Student: The target is a pyridoxamine 5'-phosphate oxidase N-terminal domain-containing protein from Actinomycetes.

Target sequence: MARLLLDDGTPAAAHLSERLTTAPVIWLATVDGHGRPHAVPVWFVWADPRIAMFTPAGTAKVRHVRANPAVALHLDTQDDGGRVITLSGAATLDVPDEVDQARSAFAAKYEPALGGAPISGWFATFDQPVTVEVERIVSWTSTPTGPDVYVVPTPASGTAR

Starting binder: SEKNRREIQRAMDLVLEYIGRNEKLIEETIKKGLGKDQIATIKRNIHNIKLLLIIPGDLEYEAAQA

Modelled complex:
């Protein structure tokens, strides 16, 4: 059973959970077969410690993940870069029939945007589920005395800052 | 591949349809007047269009990587 990342009872963890739940878009960075990075914005749902998205199977991001599962993600900044949320982890190309919970959450979040159309048309076309198992979240907020930094999982005792 | 490009084009066409549906809802709402409820509905549909507009840019980028 996967460990939750944002369950330490702190205001920072609660804030990150709220941001990941409500943000409409996240940037997904993938690496192609030549080692070049690419970053694209995607619709997504957060279910700690996972991010799920749905994309057409023929896209470059699907090919990149198939060849190299290492990914980074970030939300848009707030305050012109003063508030930052970044994530990293490993992506998996899911079997479409095995992601019902993610599909239901995605539908609840985004079906209202489709102008009255059912989300089934979206899933028929954006037919490749992709799940990121998030391994690390780093966030910070700039303050007059320097950044307030939050890292999960908590770094091991004695690690450099 | 040609299959991938057709798939991406179908996805782009679908997103343009959803954008059009939100535009139609705005037009219908304006006909009812511009009270508080109508303004809130229009703002929601504009927000939806903004969210949908992100997808064509991604898909065009993805097509260029084919």
């Amino acid at each position: 059973m996967a460990r939750l990342l944002l369950d330490d009872g702190t205001p920072a963890a609660a804030h990150l959970s709220e941001r990941l739940t409500t943000a409409p878009v996240i940037w997904l960075a993938t690496v192609d077969g030549h080692g070049r990075p690419h970053a694209v914005p995607v619709w997504f749902v957060w279910a700690d410690p996972r991010i799920a998205m749905f994309t057409p199977a023929g896209t470059a991001k699907v090919r990149h993940v198939r060849a190299n599962p290492a990914v980074a993600l970030h939300l848009d900044t707030q305050d012109d870069g003063g508030r930052v949320i970044t994530l990293s982890g490993a992506a998996t190309l899911d079997v479409p029939d095995e992601v019902d919970q993610a599909r239901s959450a995605f539908a609840a979040k985004y079906e209202p945007a489709l102008g009255g159309a059912p989300i089934s048309g979206w899933f028929a076309t954006f037919d490749q589920p992709v799940t990121v198992e998030v391994e690390r979240i780093v966030s910070w907020t700039s303050t007059p005395t320097g950044p307030d930094v939050y890292v999960v999982p908590t770094p091991a005792s004695g690690t450099a800052r | 591949s040609e299959k991938n490009r057709r798939e991406i084009q179908r996805a782009m066409d679908l997103v343009l349809e959803y954008i059009g549906r939100n535009e139609k809802l705005i037009e219908e709402t304006i006909k009812k007047g511009l009270g508080k409820d109508q303004i809130a509905t229009i703002k929601r549909n504009i927000h939806n269009i903004k969210l949908l507009l992100i997808i064509p840019g991604d898909l065009e980028y993805e097509a260029a990587q084919a």

Tutor: Every structure and binding outcome here comes from computation rather than experiment.

Student: What happens in the first round, with leucine in place of the binder's Ile55 and methionine in place of its Tyr61?

Tutor: Computed binding goes down sharply. Ile55 rests against the target's Trp43, Trp122 and Phe126, while Tyr61 touches target Val40 and hydrogen-bonds to His38. Neither replacement keeps a steady contact, so either could be responsible. The starting design remains the template, the best so far, on which substitutions are made.

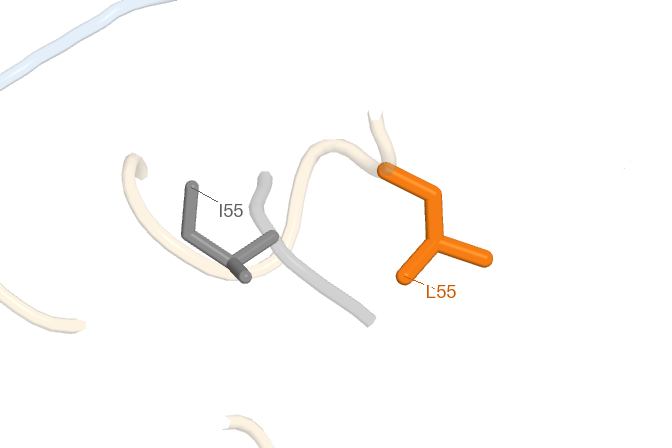
Leucine (orange) in place of Ile55 (gray), with the old binder overlaid on the new pose and no target residue (otherwise blue) near enough to draw. Here and below, any dashes link polar atoms that lie close in one sampled model; some don't hold up in repeat predictions, and the text doesn't count them.

Student: What about leucine in place of Tyr18 and lysine in place of Ala40?

Tutor: The pair is expected to reduce affinity greatly, and the variant has no reliable placement. Tyr18 lies against target Leu114, Ala117 and Trp122 and hydrogen-bonds to the Trp122 backbone. Ala40 has no steady contact, so losing the tyrosine's ring and hydroxyl is the likelier cause.

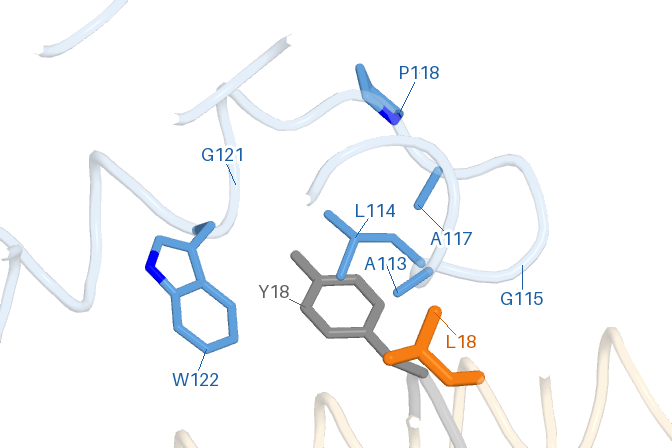
Leucine in place of Tyr18, overlaid on the template's pose near target Leu114, Ala117 and Trp122.

Student: And aspartate in place of Asn4, with glutamine in place of Glu62?

Tutor: Computed binding drops steeply, leaving the pose uncertain. Glu62 forms a salt bridge with target Lys61 and hydrogen-bonds to the backbone of Ala60 and Lys61. Neutral glutamine cannot make that bridge, though the new charge at binder position 4, by target Gly58, may also matter.

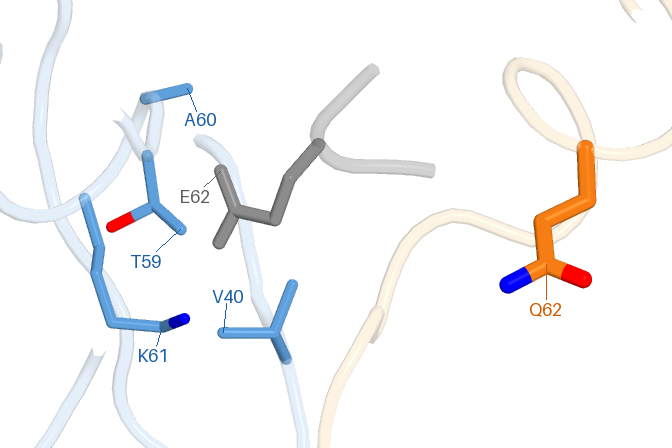
Glutamine in place of Glu62, overlaid on the template's pose near target Thr59, Ala60 and Lys61.

Student: How about glutamine in place of Ile8 and aspartate in place of Glu62?

Tutor: Computed binding goes far down. Aspartate keeps the charge but makes no steady contact, perhaps because it is one carbon shorter. Meanwhile, Gln8 only grazes target Gly58 and Thr59, whereas Ile8 sits against Thr59.

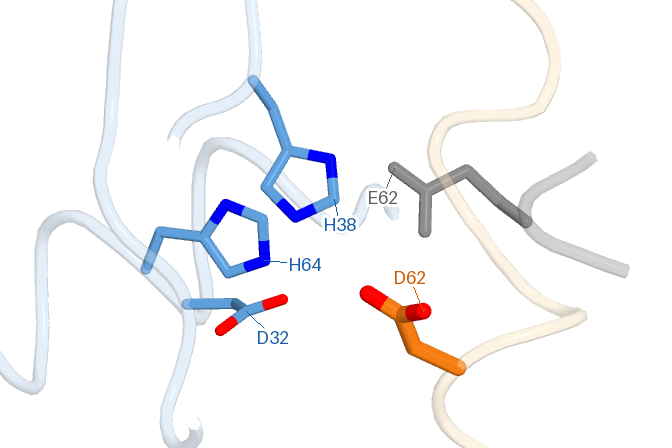
Aspartate in place of Glu62, with the old binder overlaid on the new pose, near target Asp32, His38 and His64.

Student: What comes of valine in place of Ile55, alanine in place of Tyr61 and serine in place of Glu62?

Tutor: A large reduction in affinity is expected, and no dependable complex emerges. All three side chains shrink, plausibly weakening the hold on the target's aromatic cluster, His38 and Lys61 at once.

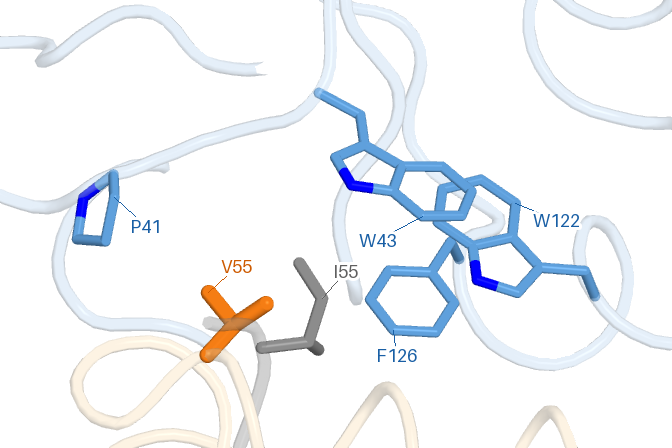
Valine in place of Ile55, with target Pro41, Trp43, Trp122 and Phe126.

Student: Next come serine in place of Asn4, glutamine in place of Glu7 and asparagine in place of Asp58. What happens?

Tutor: Computed binding goes up, and all three enter the template. Glu7 sits near the target's Asp127, a like charge. Gln7 instead hydrogen-bonds to Asp127 and the target's Thr125 backbone, keeping the backbone bonds to Ala57 and Gly58. Ser4 still touches target Gly58, and Asn58 trades a salt bridge with target Lys61 for a hydrogen bond to the Pro41 backbone. Relief of repulsion is an appealing explanation, but no substitution is isolated.

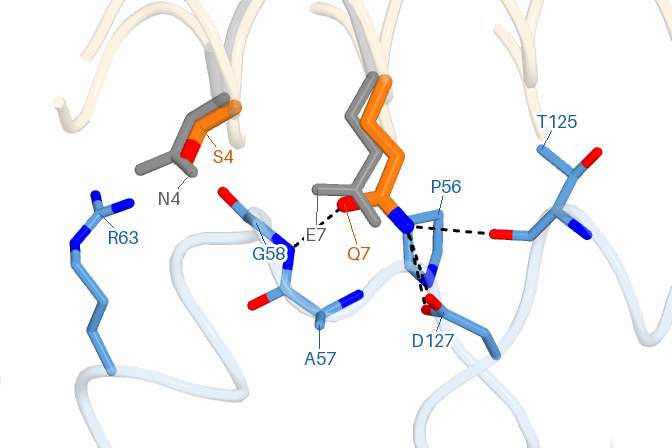
Glutamine in place of Glu7 and serine in place of Asn4, with target Ala57, Gly58, Thr125 and Asp127.

Student: On that template, what about aspartate in place of Asn58 and glutamine in place of Glu62?

Tutor: Computed binding falls a long way, with no trustworthy pose. Aspartate merely restores the starting residue, so suspicion falls on losing Glu62's salt bridge to target Lys61.

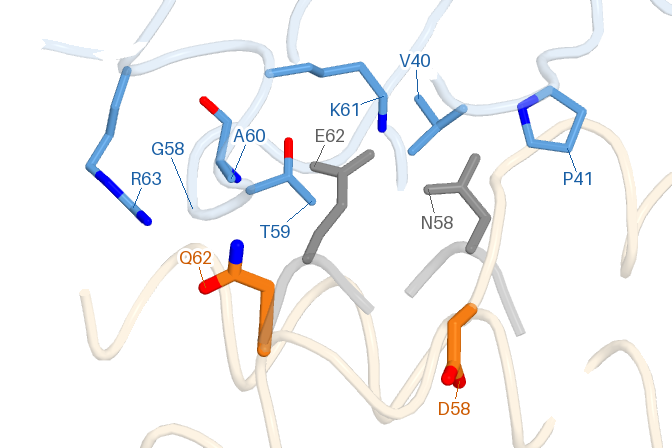
Glutamine in place of Glu62 and aspartate in place of Asn58, overlaid on the template's pose near target Val40, Pro41 and Lys61.

Student: And tyrosine in place of Gln7, with methionine in place of Ala11?

Tutor: These are expected to reduce affinity severely. Tyrosine probably cannot reproduce Gln7's hydrogen bonds, and methionine may crowd target Phe126, which little Ala11 touches. The pose is too uncertain to confirm either idea.

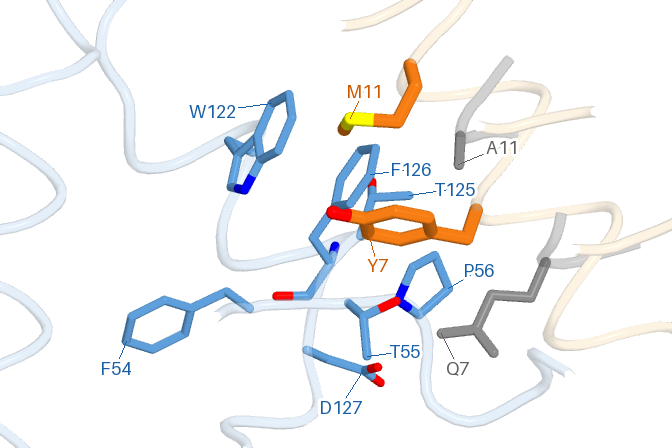
Tyrosine in place of Gln7 and methionine in place of Ala11, overlaid on the template's pose near target Pro56, Phe126 and Asp127.

Student: What follows from isoleucine in place of Ala11, glutamine in place of Arg21 and tyrosine in place of Leu52?

Tutor: Computed binding goes down heavily, without a convincing pose. Ala11 meets target Phe126 and Leu52 meets target Trp43, so larger residues may not fit. Arg21's contacts with target Gly115 and Ala117 are also at stake.

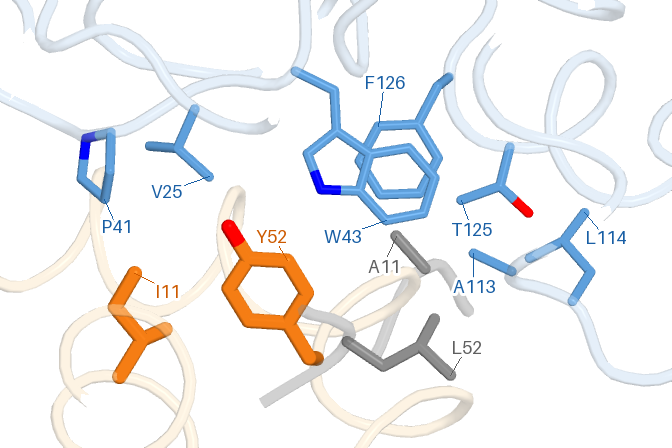
Tyrosine in place of Leu52 and isoleucine in place of Ala11, with target Trp43, Leu114 and Phe126.

Student: How does the round with alanine in place of Leu52 and tyrosine in place of Glu62 go?

Tutor: Expected affinity is much reduced, and the binder's placement is unclear. Alanine probably falls short of target Trp43, while tyrosine lacks the charge that pairs with target Lys61.

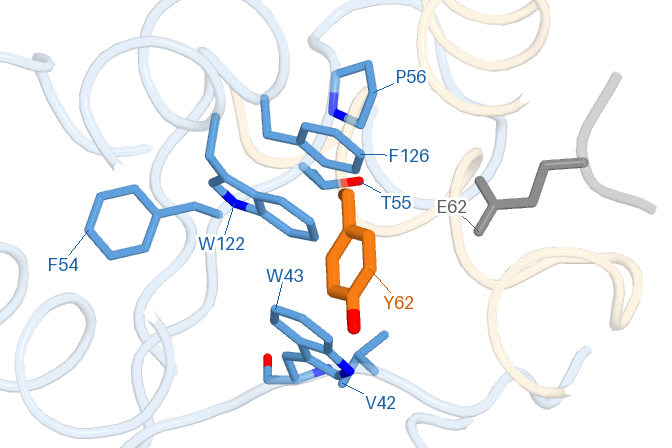
Tyrosine in place of Glu62, overlaid on the template's pose, with target Trp43, Trp122 and Phe126.

Student: What about isoleucine in place of Ala11, tryptophan in place of Asn58 and arginine in place of Glu62?

Tutor: Computed binding plunges, again with no reliable complex. Arginine could repel target Lys61, which glutamate attracts, and the others add bulk where the template meets target Phe126 and Val40.

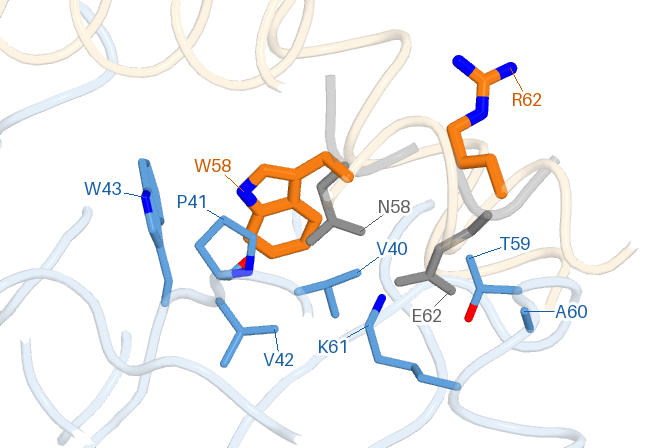
Arginine in place of Glu62 and tryptophan in place of Asn58, overlaid on the template's pose near target Val40, Pro41 and Lys61.

Student: And tyrosine in place of Arg10, with tryptophan in place of Ile55?

Tutor: Computed binding goes down sharply. Arg10 only brushes target Thr125, whereas Tyr10 lies against Gly121, Trp122, Thr125 and Phe126. Trp55 keeps the aromatic contacts and adds target Val42. However, Ser4 leaves target Gly58, and Gln7 loses its bonds to the target's Ala57 and Gly58 backbone. The large rings may shift the binder, gaining contacts at the expense of more useful ones.

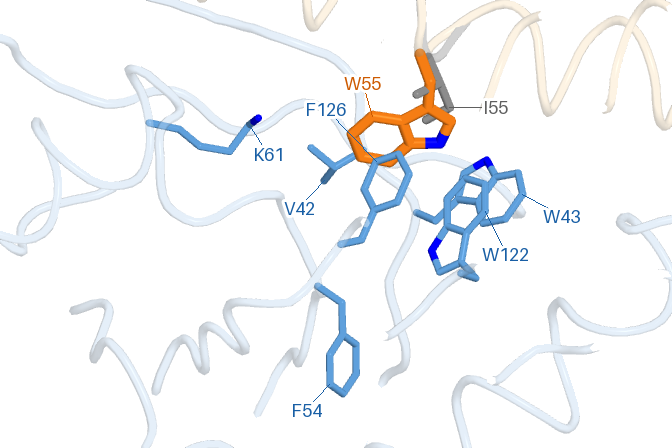
Tryptophan in place of Ile55, with target Val42, Trp43, Trp122 and Phe126.

Student: What do isoleucine in place of Leu14 and valine in place of Ile54 do?

Tutor: They are expected to reduce affinity greatly. Ile14 settles against target Thr125, which Leu14 only skims. Ile54 spans target Val25 and Pro41, but the shorter valine keeps only Pro41, and binder Gln65 loses target His38. These modest changes do not fully explain so large a drop.

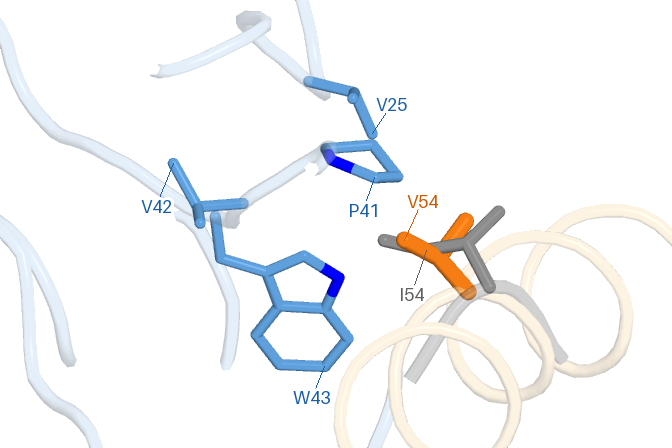
Valine in place of Ile54, with target Val25, Pro41, Val42 and Trp43.

Student: How about glutamine in place of Asn22, isoleucine in place of Leu25 and phenylalanine in place of Leu51?

Tutor: Computed binding goes down, though less steeply. Gln22 keeps the bond to the target's Ala113 backbone, and Ile25 still touches target Gly115. Phe51 retains target Pro24 and its own backbone's bond to Trp43, but trades packing against Trp43 for Val25, possibly a poorer fit.

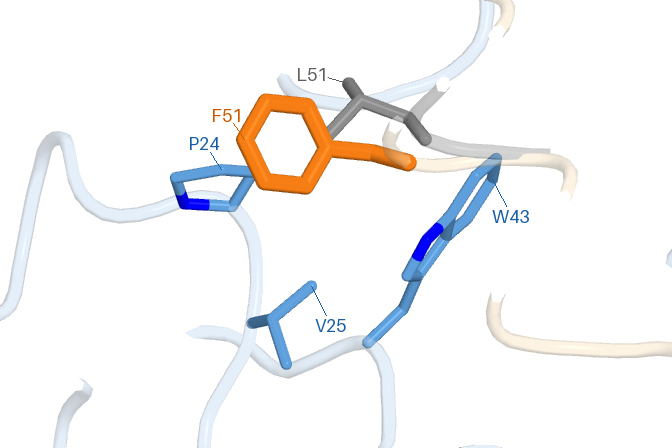
Phenylalanine in place of Leu51, with target Pro24, Val25 and Trp43.

Student: What happens with histidine in place of Arg10, leucine in place of Asn58 and glutamine in place of Glu62?

Tutor: A large fall in computed binding follows, with no credible pose. Arg10 has little contact to lose, and leucine lacks Asn58's hydrogen-bonding side chain. Losing Glu62's charge opposite target Lys61 is the recurring suspect.

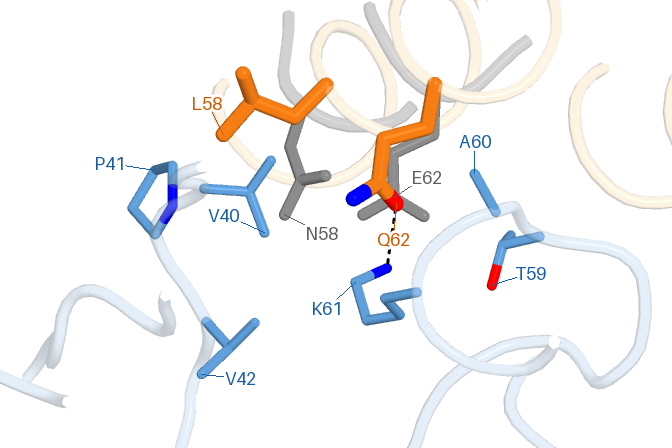
Glutamine in place of Glu62 and leucine in place of Asn58, with target Val40, Pro41, Ala60 and Lys61.

Student: And tyrosine in place of the binder's Pro56, with aspartate in place of Asn58?

Tutor: This pair is expected to enhance affinity, and both join the template. Asp58 gives up target Val40 and Pro41 but regains the Lys61 salt bridge, with Glu62 still present. Ile55 adds target Val42, and Leu59 moves from the target's Pro56 to Phe126. Neither residue at binder position 56 has a steady contact. Removing proline may let the second helix form more regularly, but the two effects cannot be separated.

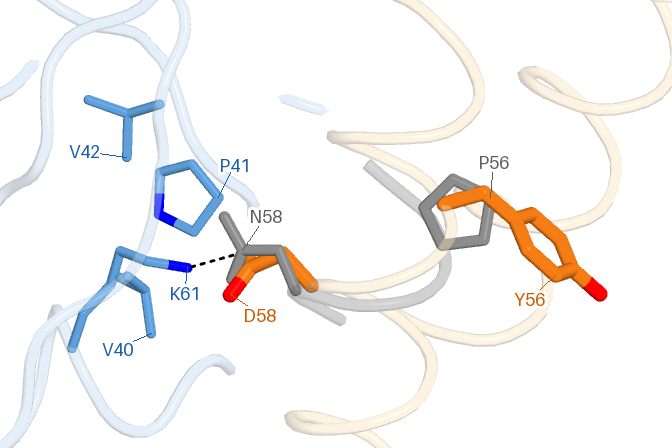
Aspartate in place of Asn58 and tyrosine in place of binder Pro56, with target Val40, Pro41, Val42 and Lys61.

Student: What about glutamine in place of Leu53 and glutamine in place of Glu60?

Tutor: Computed binding is essentially unchanged, so the template stays. Neither position steadily touches the target before or after, which probably explains the tolerance.

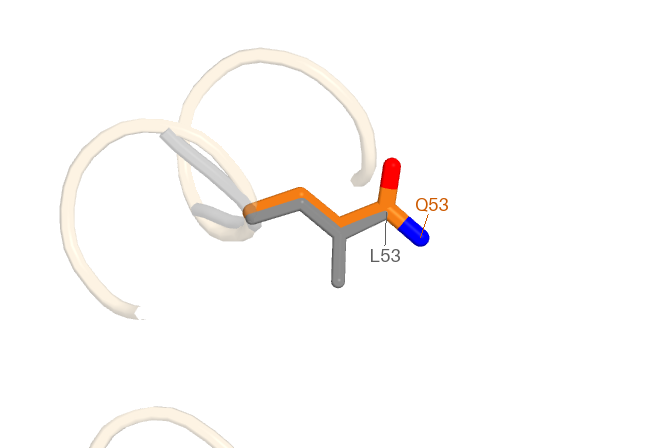
Glutamine in place of Leu53, with no target residue near enough to draw.

Student: And leucine in place of Arg21, with methionine in place of Asp58?

Tutor: Expected affinity holds about level, and neither is carried forward. Leu21 keeps target Gly115 but loses Ala117. Met58 exchanges the salt bridge for contact with target Val40 and Pro41, so nonpolar packing may compensate for the missing charge.

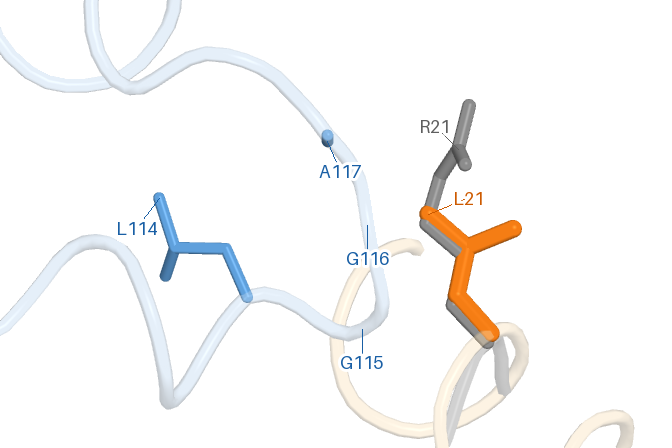
Leucine in place of Arg21, with target Leu114, Gly115, Gly116 and Ala117.

Student: Which design comes out best overall?

Tutor: The one with serine in place of Asn4, glutamine in place of Glu7 and tyrosine in place of Pro56, with position 58 back to aspartate. Its computed binding is far above the start's, and its interface is predicted with confidence.

Final binder: SEKSRRQIQRAMDLVLEYIGRNEKLIEETIKKGLGKDQIATIKRNIHNIKLLLIIYGDLEYEAAQA

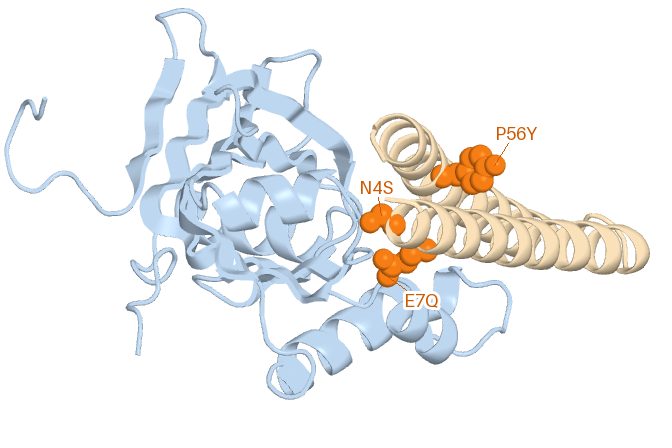
The whole final complex, with the target pale blue, the binder pale orange and side chains that differ from the start as orange spheres.

Student: So what does this target want from a binder?

Tutor: Substitutions always come in groups here, so individual preferences are inferences. The predictions favor a closely fitted nonpolar core. On the second helix, aliphatic Leu51, Leu52 and Ile55 cover target Trp43, and Ile54 reaches target Val25 and Pro41. On the first, small Ala11 and Val15 meet target Phe126, while Tyr18 offers a ring and a hydrogen bond to target Trp122.

Around that core, they favor a neutral hydrogen-bonding side chain at binder position 7, near target Asp127, along with Tyr61 at target His38 and Glu62 at target Lys61. Every variant replacing Glu62 has much lower computed binding. Binder position 58 is more permissive, accommodating aspartate, asparagine or methionine, and positions 53 and 60 tolerate glutamine.

The predictions argue against an acid facing target Asp127, against shortening Glu62 or removing its charge, against enlarging Ala11 or reshaping Ile54 and Ile55, and possibly against proline within the second helix.